Single-residue edits to a nanobody designed against an acyl carrier protein

The target was an acyl carrier protein from Micromonospora.

Target sequence: MDFENTKSVVMDIAKGLDIDVTKITESGDRFDDLDVDSLTVMDLISRVEVAFGIELPDSALNSIESVSGLVDYVAEATA

Starting nanobody, numbered sequentially along the chain: QVQLVESGGGSVQAGGSLRLSCAASGRTDDILDVAWFRQAPGKERENVAVIRWSGDITYYAESVKGRFTISRDNAKNTVYLQMNSLKPEDTAVYYCAADPKSLAHYAGFDNYDYWGQGTQVTVSS

Computed backbone of the complex, before any changes:
Amino acid sequence: MDFENTKSVVMDIAKGLDIDVTKITESGDRFDDLDVDSLTVMDLISRVEVAFGIELPDSALNSIESVSGLVDYVAEATA
Amino acid sequence: QVQLVESGGGSVQAGGSLRLSCAASGRTDDILDVAWFRQAPGKERENVAVIRWSGDITYYAESVKGRFTISRDNAKNTVYLQMNSLKPEDTAVYYCAADPKSLAHYAGFDNYDYWGQGTQVTVSS
Repeated sequence: MDFENTKSVVMDIAKGLDIDVTKITESGDRFDDLDVDSLTVMDLISRVEVAFGIELPDSALNSIESVSGLVDYVAEATA
Repeated sequence: QVQLVESGGGSVQAGGSLRLSCAASGRTDDILDVAWFRQAPGKERENVAVIRWSGDITYYAESVKGRFTISRDNAKNTVYLQMNSLKPEDTAVYYCAADPKSLAHYAGFDNYDYWGQGTQVTVSS
């Protein structure tokens, strides 16, 4: 799936988790900067995994620190 | 098609410890994550810890970090919640829940389709 379609799905899921998507900017999309706790980040990732029918390995989970990083990984994994 | 059974709840004095167990059966190959939730009277249910079924990644609520540890015994298909330094505010019914891998179990944006019946934890001051 291309980046823009993947991003759209991820942003919709984030809204469903009450993540304030208006704080997501090109320079400020790190989970640490979005005032989101680690359980909410994990919930987002898990919902994205289910929506796209994928399972991220531990190495990907440890390396993804931002919304764009998640979108990039998922877009590539679903290409 | 996944069954979850909690055990290990009970009453304890503040500062004490309990270990909860969540035994999974049925189609355990469909489990993505296992989580512990809790609900105190008059409060919303809250997630306290999550563990990947097929890995070592764990996450914790800020209110329990350093006190609670979630773990898994693969041989027993069982997830544990070790609760140390218990406080009266930890009093709640604790539930284990599982997040399925398959899209057929996906219902909107709610990840957790399988739930146990809950186990009561009571912490006296």

All structures and binding effects described here were predicted by computation, and none was measured.

Round 1 made the edit D56S in the nanobody's CDR2, which came out ahead of the starting design in the prediction. The starting design could not be placed reliably on the target, whereas S56 hydrogen bonded to target D58 through both backbone and side chain. Removing a negative charge beside that aspartate probably relieved repulsion. The edit was kept.

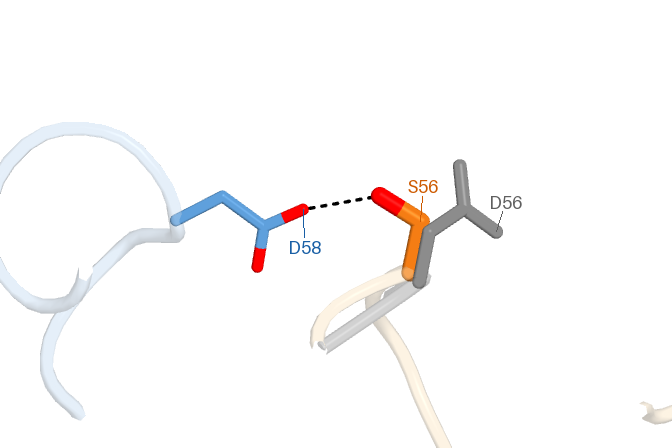
D56S beside target D58, with the old side chain in gray, the new one in orange and target residues in blue. In every panel, a dashed line is a polar contact in that particular model; the description keeps to bonds found in a majority of the models.

Round 2 introduced Y59R in CDR2, and the result was far superior by the score. Like the tyrosine, R59 lay against target S38 and M42, but it added a hydrogen bond to the backbone of target L61. Binder I57 and Y106 gained contact with target M42 and R47, respectively, while binder R52 left target L61. A flexible side chain may have fitted here better than the ring. D56S with Y59R became the best design so far.

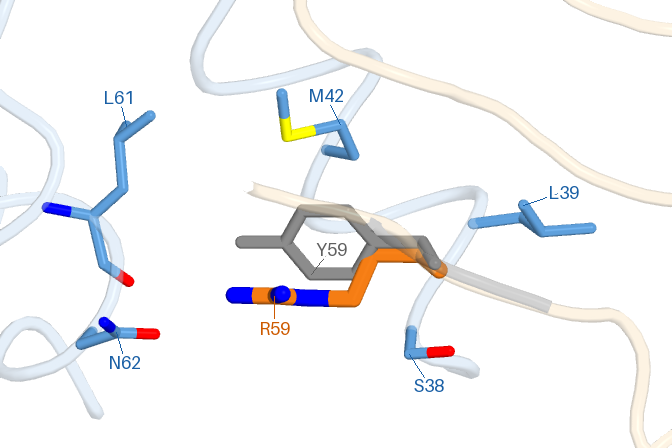
Y59R with target S38, L39, M42, L61 and N62.

In round 3, K101L in CDR3 finished about level with the best design so far and was not kept. The lysine's salt bridge to target E55 gave way to glancing leucine contacts with target V50 and E55. Binder D99 formed a salt bridge with target R47, which may have offset the loss.

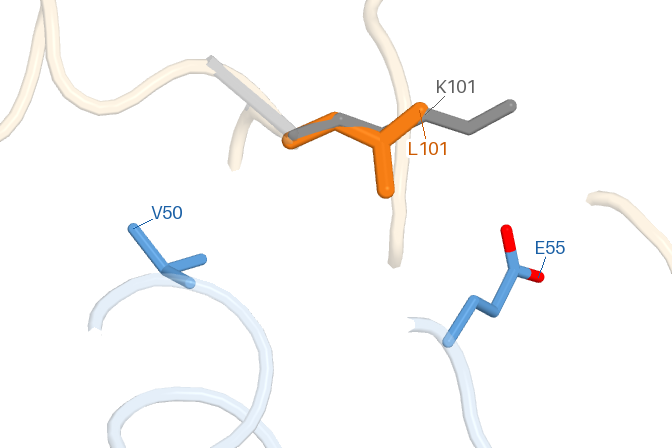
K101L with target V50 and E55.

G55A in CDR2, tested in round 4, came out behind in the prediction and was dropped. Both glycine and alanine only grazed target D58, but neighboring binder S56 lost its hydrogen bonds to that residue, and binder I57 left target M42. Glycine allows backbone angles that alanine disfavors, so it may have let the loop bring S56 into position.

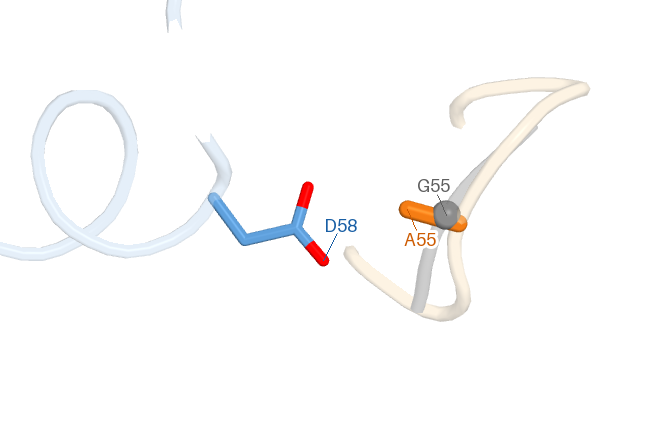
G55A near target D58.

Round 5 placed L32Y in CDR1, and the variant was far inferior by the score. The leucine had rested against target S46 and E55. The tyrosine kept S46 and hydrogen bonded to target E49, but lost E55, and binder K101 lost its salt bridge there too. The larger ring probably disturbed the fit, and leucine was retained.

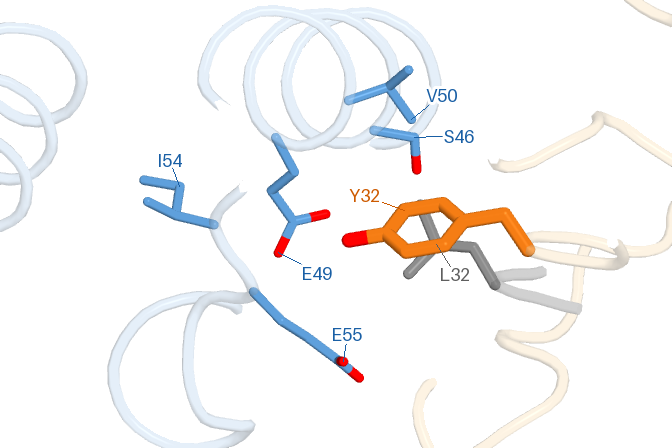
L32Y with target S46, E49, V50, I54 and E55.

Round 6 tested Y112N in CDR3, which left the score essentially unchanged and was not adopted. Neither side chain made a lasting contact with the target, consistent with a position outside the interface. Binder Y106, F109 and D110 lost interactions with target R47 at no evident cost.

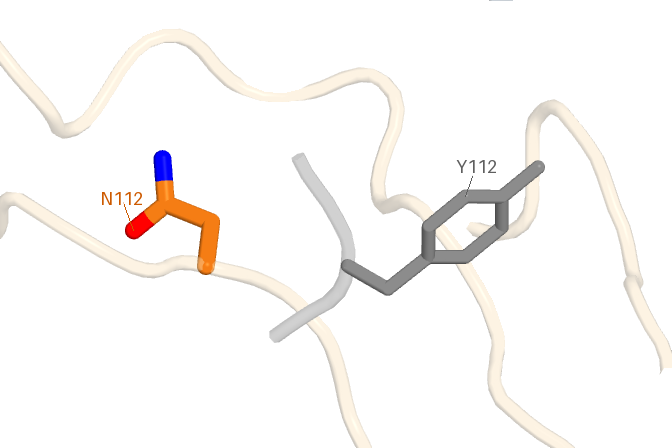
Y112N, with the old binder laid onto the new pose and no target residue close enough to draw.

The round 7 edit, S54T in CDR2, tied with the best design so far in the prediction. Serine had only brushed target E55, whereas threonine hydrogen bonded to it. Binder D99 gained a salt bridge to target R47, but binder Y106 and F109 lost their contacts with that arginine. Gains and losses may have cancelled, and serine stayed.

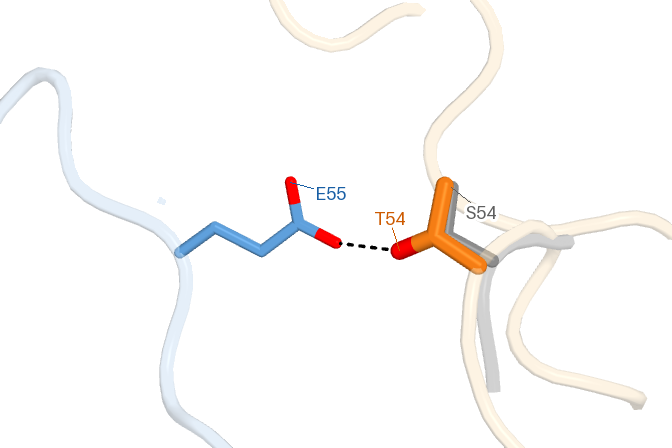
S54T beside target E55.

In round 8, N111Y in CDR3 was neither superior nor inferior by the score. The asparagine's hydrogen bond to target R47 was exchanged for ring contacts with target L17 and D43. The position appeared to accept either kind of interaction, and the edit was set aside.

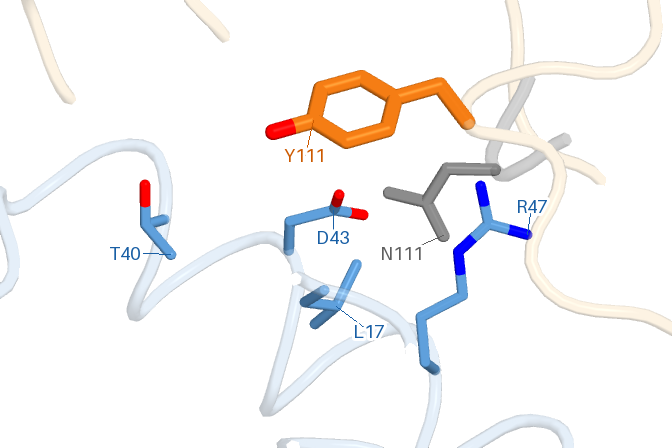
N111Y with target L17, T40, D43 and R47.

Round 9 changed CDR2 with R59V, and the prediction was about the same as for the best design so far, which kept its arginine. Valine lost the hydrogen bond to the backbone of target L61, but preserved contact with target S38 and M42 and added L39. That bond was therefore apparently dispensable, and the gain in round 2 may have owed more to removing the bulky tyrosine.

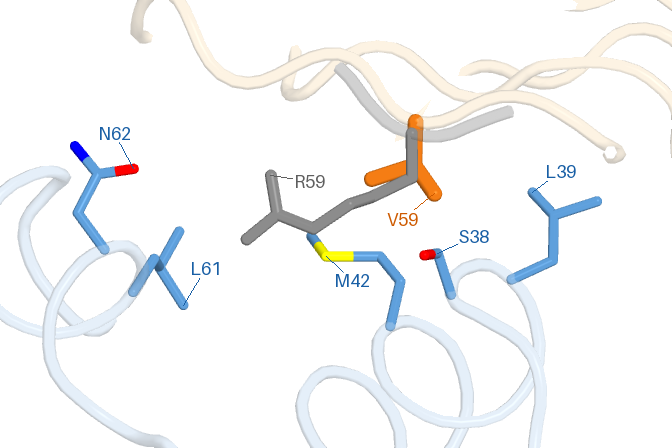
R59V with target S38, L39, M42, L61 and N62.

D33Y in CDR1 came out far behind in the prediction in round 10 and was discarded. The aspartate had hydrogen bonded to target S46. The tyrosine instead pressed against target M42 and S46 and bonded to E49. Binder R52 lost its interactions with M42 and S46 and formed salt bridges with target E55 and D58, suggesting that the ring had crowded it out of place.

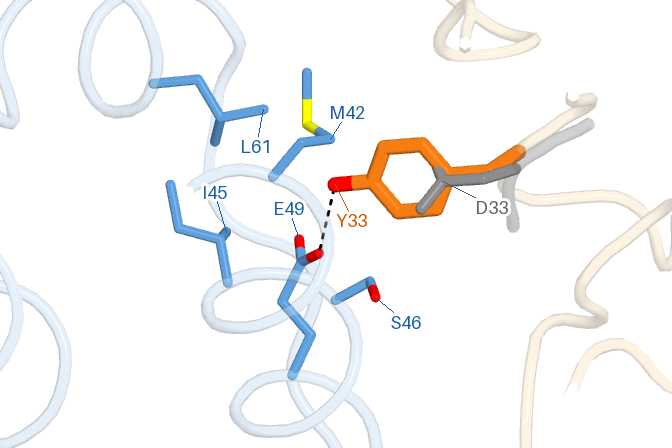
D33Y with target M42, I45, S46, E49 and L61.

Round 11 made the CDR1 edit L32I, which was inferior by the score and was not kept. Isoleucine touched target E49 in place of the leucine's partners, S46 and E55. Because the two side chains match in size and are similarly hydrophobic, the difference probably lay in shape, with isoleucine branching closer to the backbone.

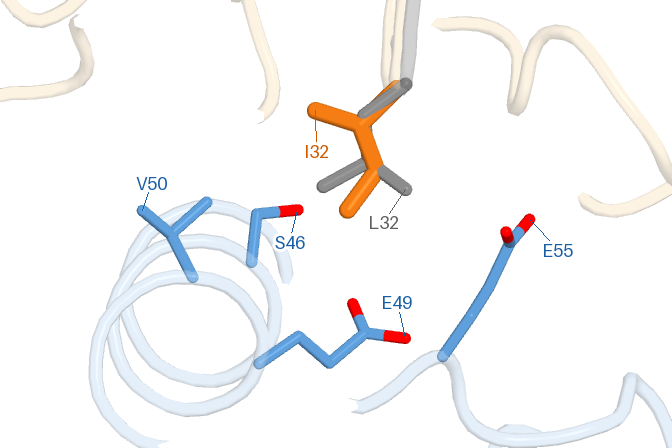
L32I with target S46, E49, V50 and E55.

With L32N in round 12, the design came out behind in the prediction, and leucine again stayed. Asparagine hydrogen bonded to target E49 but gave up the contacts with S46 and E55, while binder R52 lost its hold on target M42 and S46. A polar bond evidently did not replace the leucine's fit.

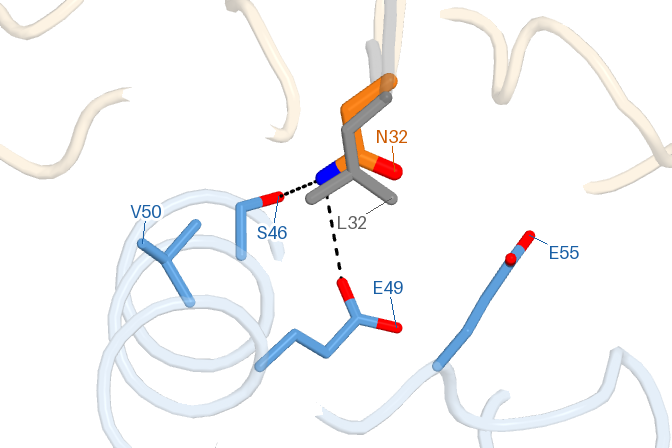
L32N with target S46, E49, V50 and E55.

Round 13 tested L32D, which proved far inferior by the score and was rejected. The leucine's contacts with target S46 and E55 could not be compared with new ones, because the variant had no dependable binding position. A carboxylate near target E49 and E55 would be expected to repel both.

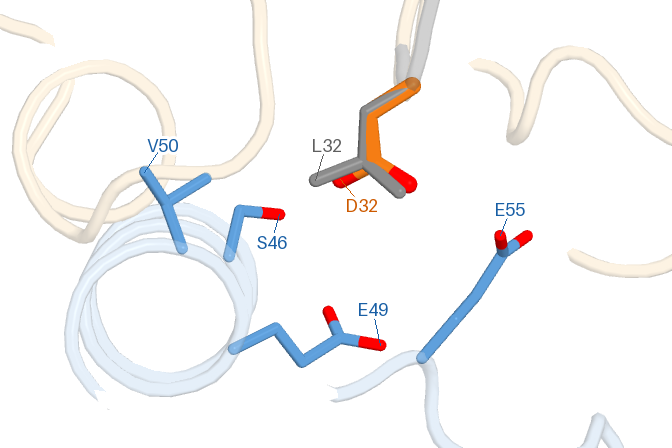
L32D laid onto the earlier design's pose, with target S46, E49, V50 and E55.

L32S, the edit in round 14, came out far behind in the prediction and was dropped. Serine made only marginal contact with target E49 and was probably too short to cover the surface that leucine had occupied at S46 and E55. New contacts from binder R52 to target L61, and from binder Y106 to target I13 and A51, did not compensate.

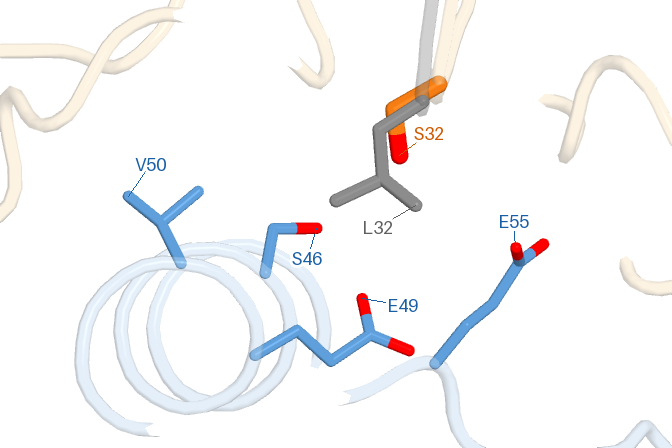
L32S with target S46, E49, V50 and E55.

In round 15, V50L in the binder's CDR2 made no clear difference to the score and was not carried forward. Valine had met both target L39 and M42, and leucine met only M42. Binder R59 took up contact with L39, while binder R52 left M42. This largely nonpolar patch seemed to tolerate either aliphatic side chain.

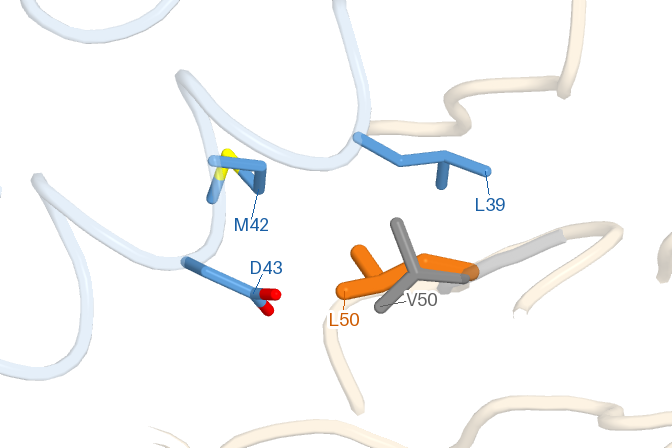
Binder edit V50L with target L39, M42 and D43.

Round 16 introduced R52H in CDR2, and the design was far inferior by the score. Arginine had lain along target M42, hydrogen bonded to S46 and formed a salt bridge with E49. With histidine, which is shorter and mostly uncharged, the binding arrangement became uncertain. The loss of reach and charge was a likely cause, and arginine was retained.

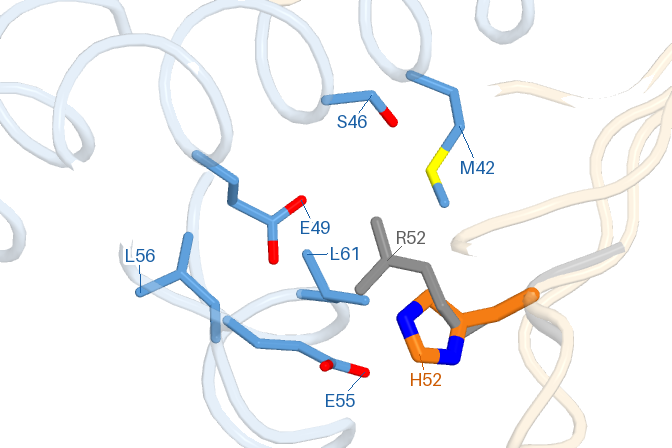
R52H laid onto the earlier design's pose, with target M42, S46, E49, E55, L56 and L61.

R52F followed in round 17, came out far behind in the prediction and was also discarded. Again no reliable complex emerged. Phenylalanine could in principle cover target M42, but its ring could supply neither the hydrogen bond to S46 nor the salt bridge to E49, so nonpolar bulk alone seemed insufficient.

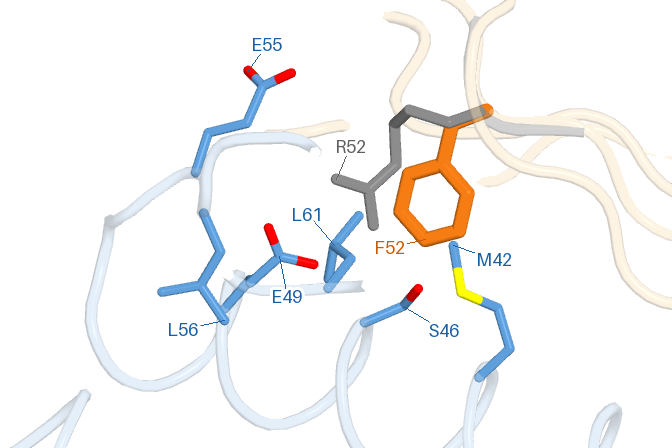
R52F laid onto the earlier design's pose, with target M42, S46, E49, E55, L56 and L61.

Round 18 made the CDR1 edit D33L, which was far inferior by the score and was not adopted. Leucine touched target M42, D43 and S46, but could not reproduce the aspartate's hydrogen bond to S46. Binder L32 and K101 also lost contact with target E55. Together with D33Y, this suggested that a polar partner for S46 mattered more here than added contact surface.

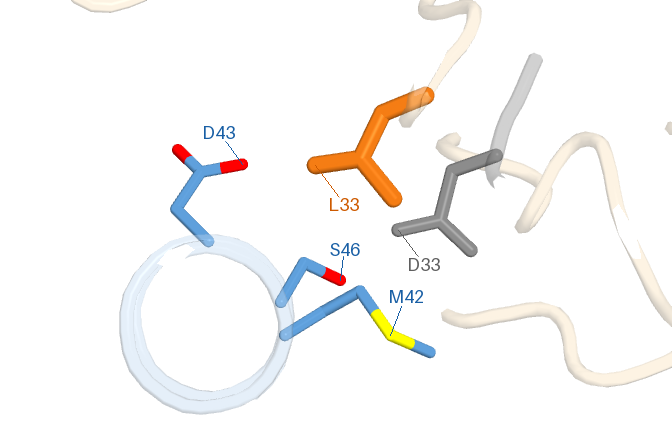
D33L with target M42, D43 and S46.

In round 19, D33Q in CDR1 came out ahead of the best design so far in the prediction and was kept. Glutamine preserved the hydrogen bond to target S46 without the negative charge, which probably suited a helix bearing target D43 and E49. Binder D99 gained a hydrogen bond to S46 as binder R52 lost its own, and binder L32 and R52 added contacts with target E49 and L61, respectively.

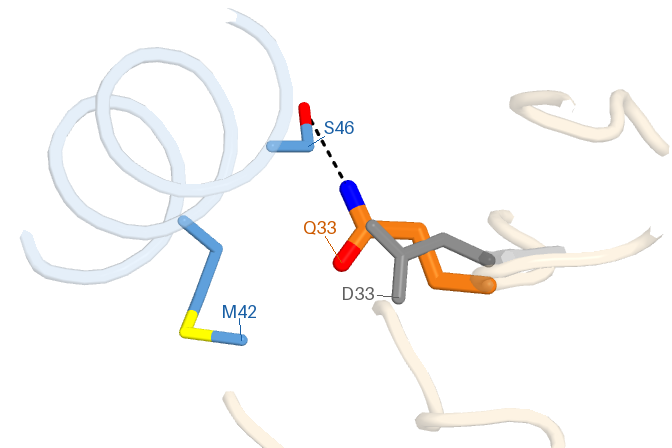
D33Q with target M42 and S46.

The best design overall combined D33Q, D56S and Y59R. It came out far ahead of the starting design in the prediction, and its interface was modelled with confidence.

Final sequence: QVQLVESGGGSVQAGGSLRLSCAASGRTDDILQVAWFRQAPGKERENVAVIRWSGSITRYAESVKGRFTISRDNAKNTVYLQMNSLKPEDTAVYYCAADPKSLAHYAGFDNYDYWGQGTQVTVSS

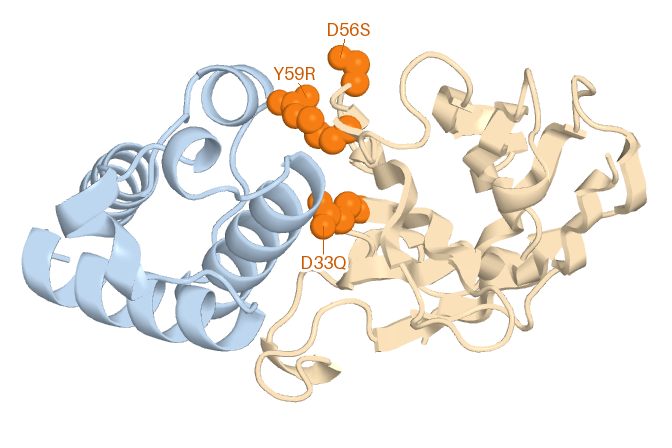
The final complex, with the target in pale blue, the binder in pale orange and the side chains that differ from the start as orange spheres.

Against this target, the predictions favored a binder that covered the helix from target S38 to E49 and reached the acidic E55 and D58 beyond it. The most sensitive binder positions were 32, 33 and 52. Leucine at 32, resting against target S46, E49 and E55, outperformed every replacement tried. Position 33 favored a neutral amide that hydrogen bonded to target S46, and position 52 favored arginine, spanning target M42 and L61 and pairing with E49. Serine at 56, supported by glycine at 55, suited target D58. Binder positions 50 and 59 accepted more than one non-aromatic side chain near target M42, while 54, 101, 111 and 112 tolerated the edits tried. The predictions argued against aspartate at 32, 33 or 56 near the target's own acidic residues, aromatic rings at 32, 33, 52 or 59, and a purely nonpolar side chain at 33.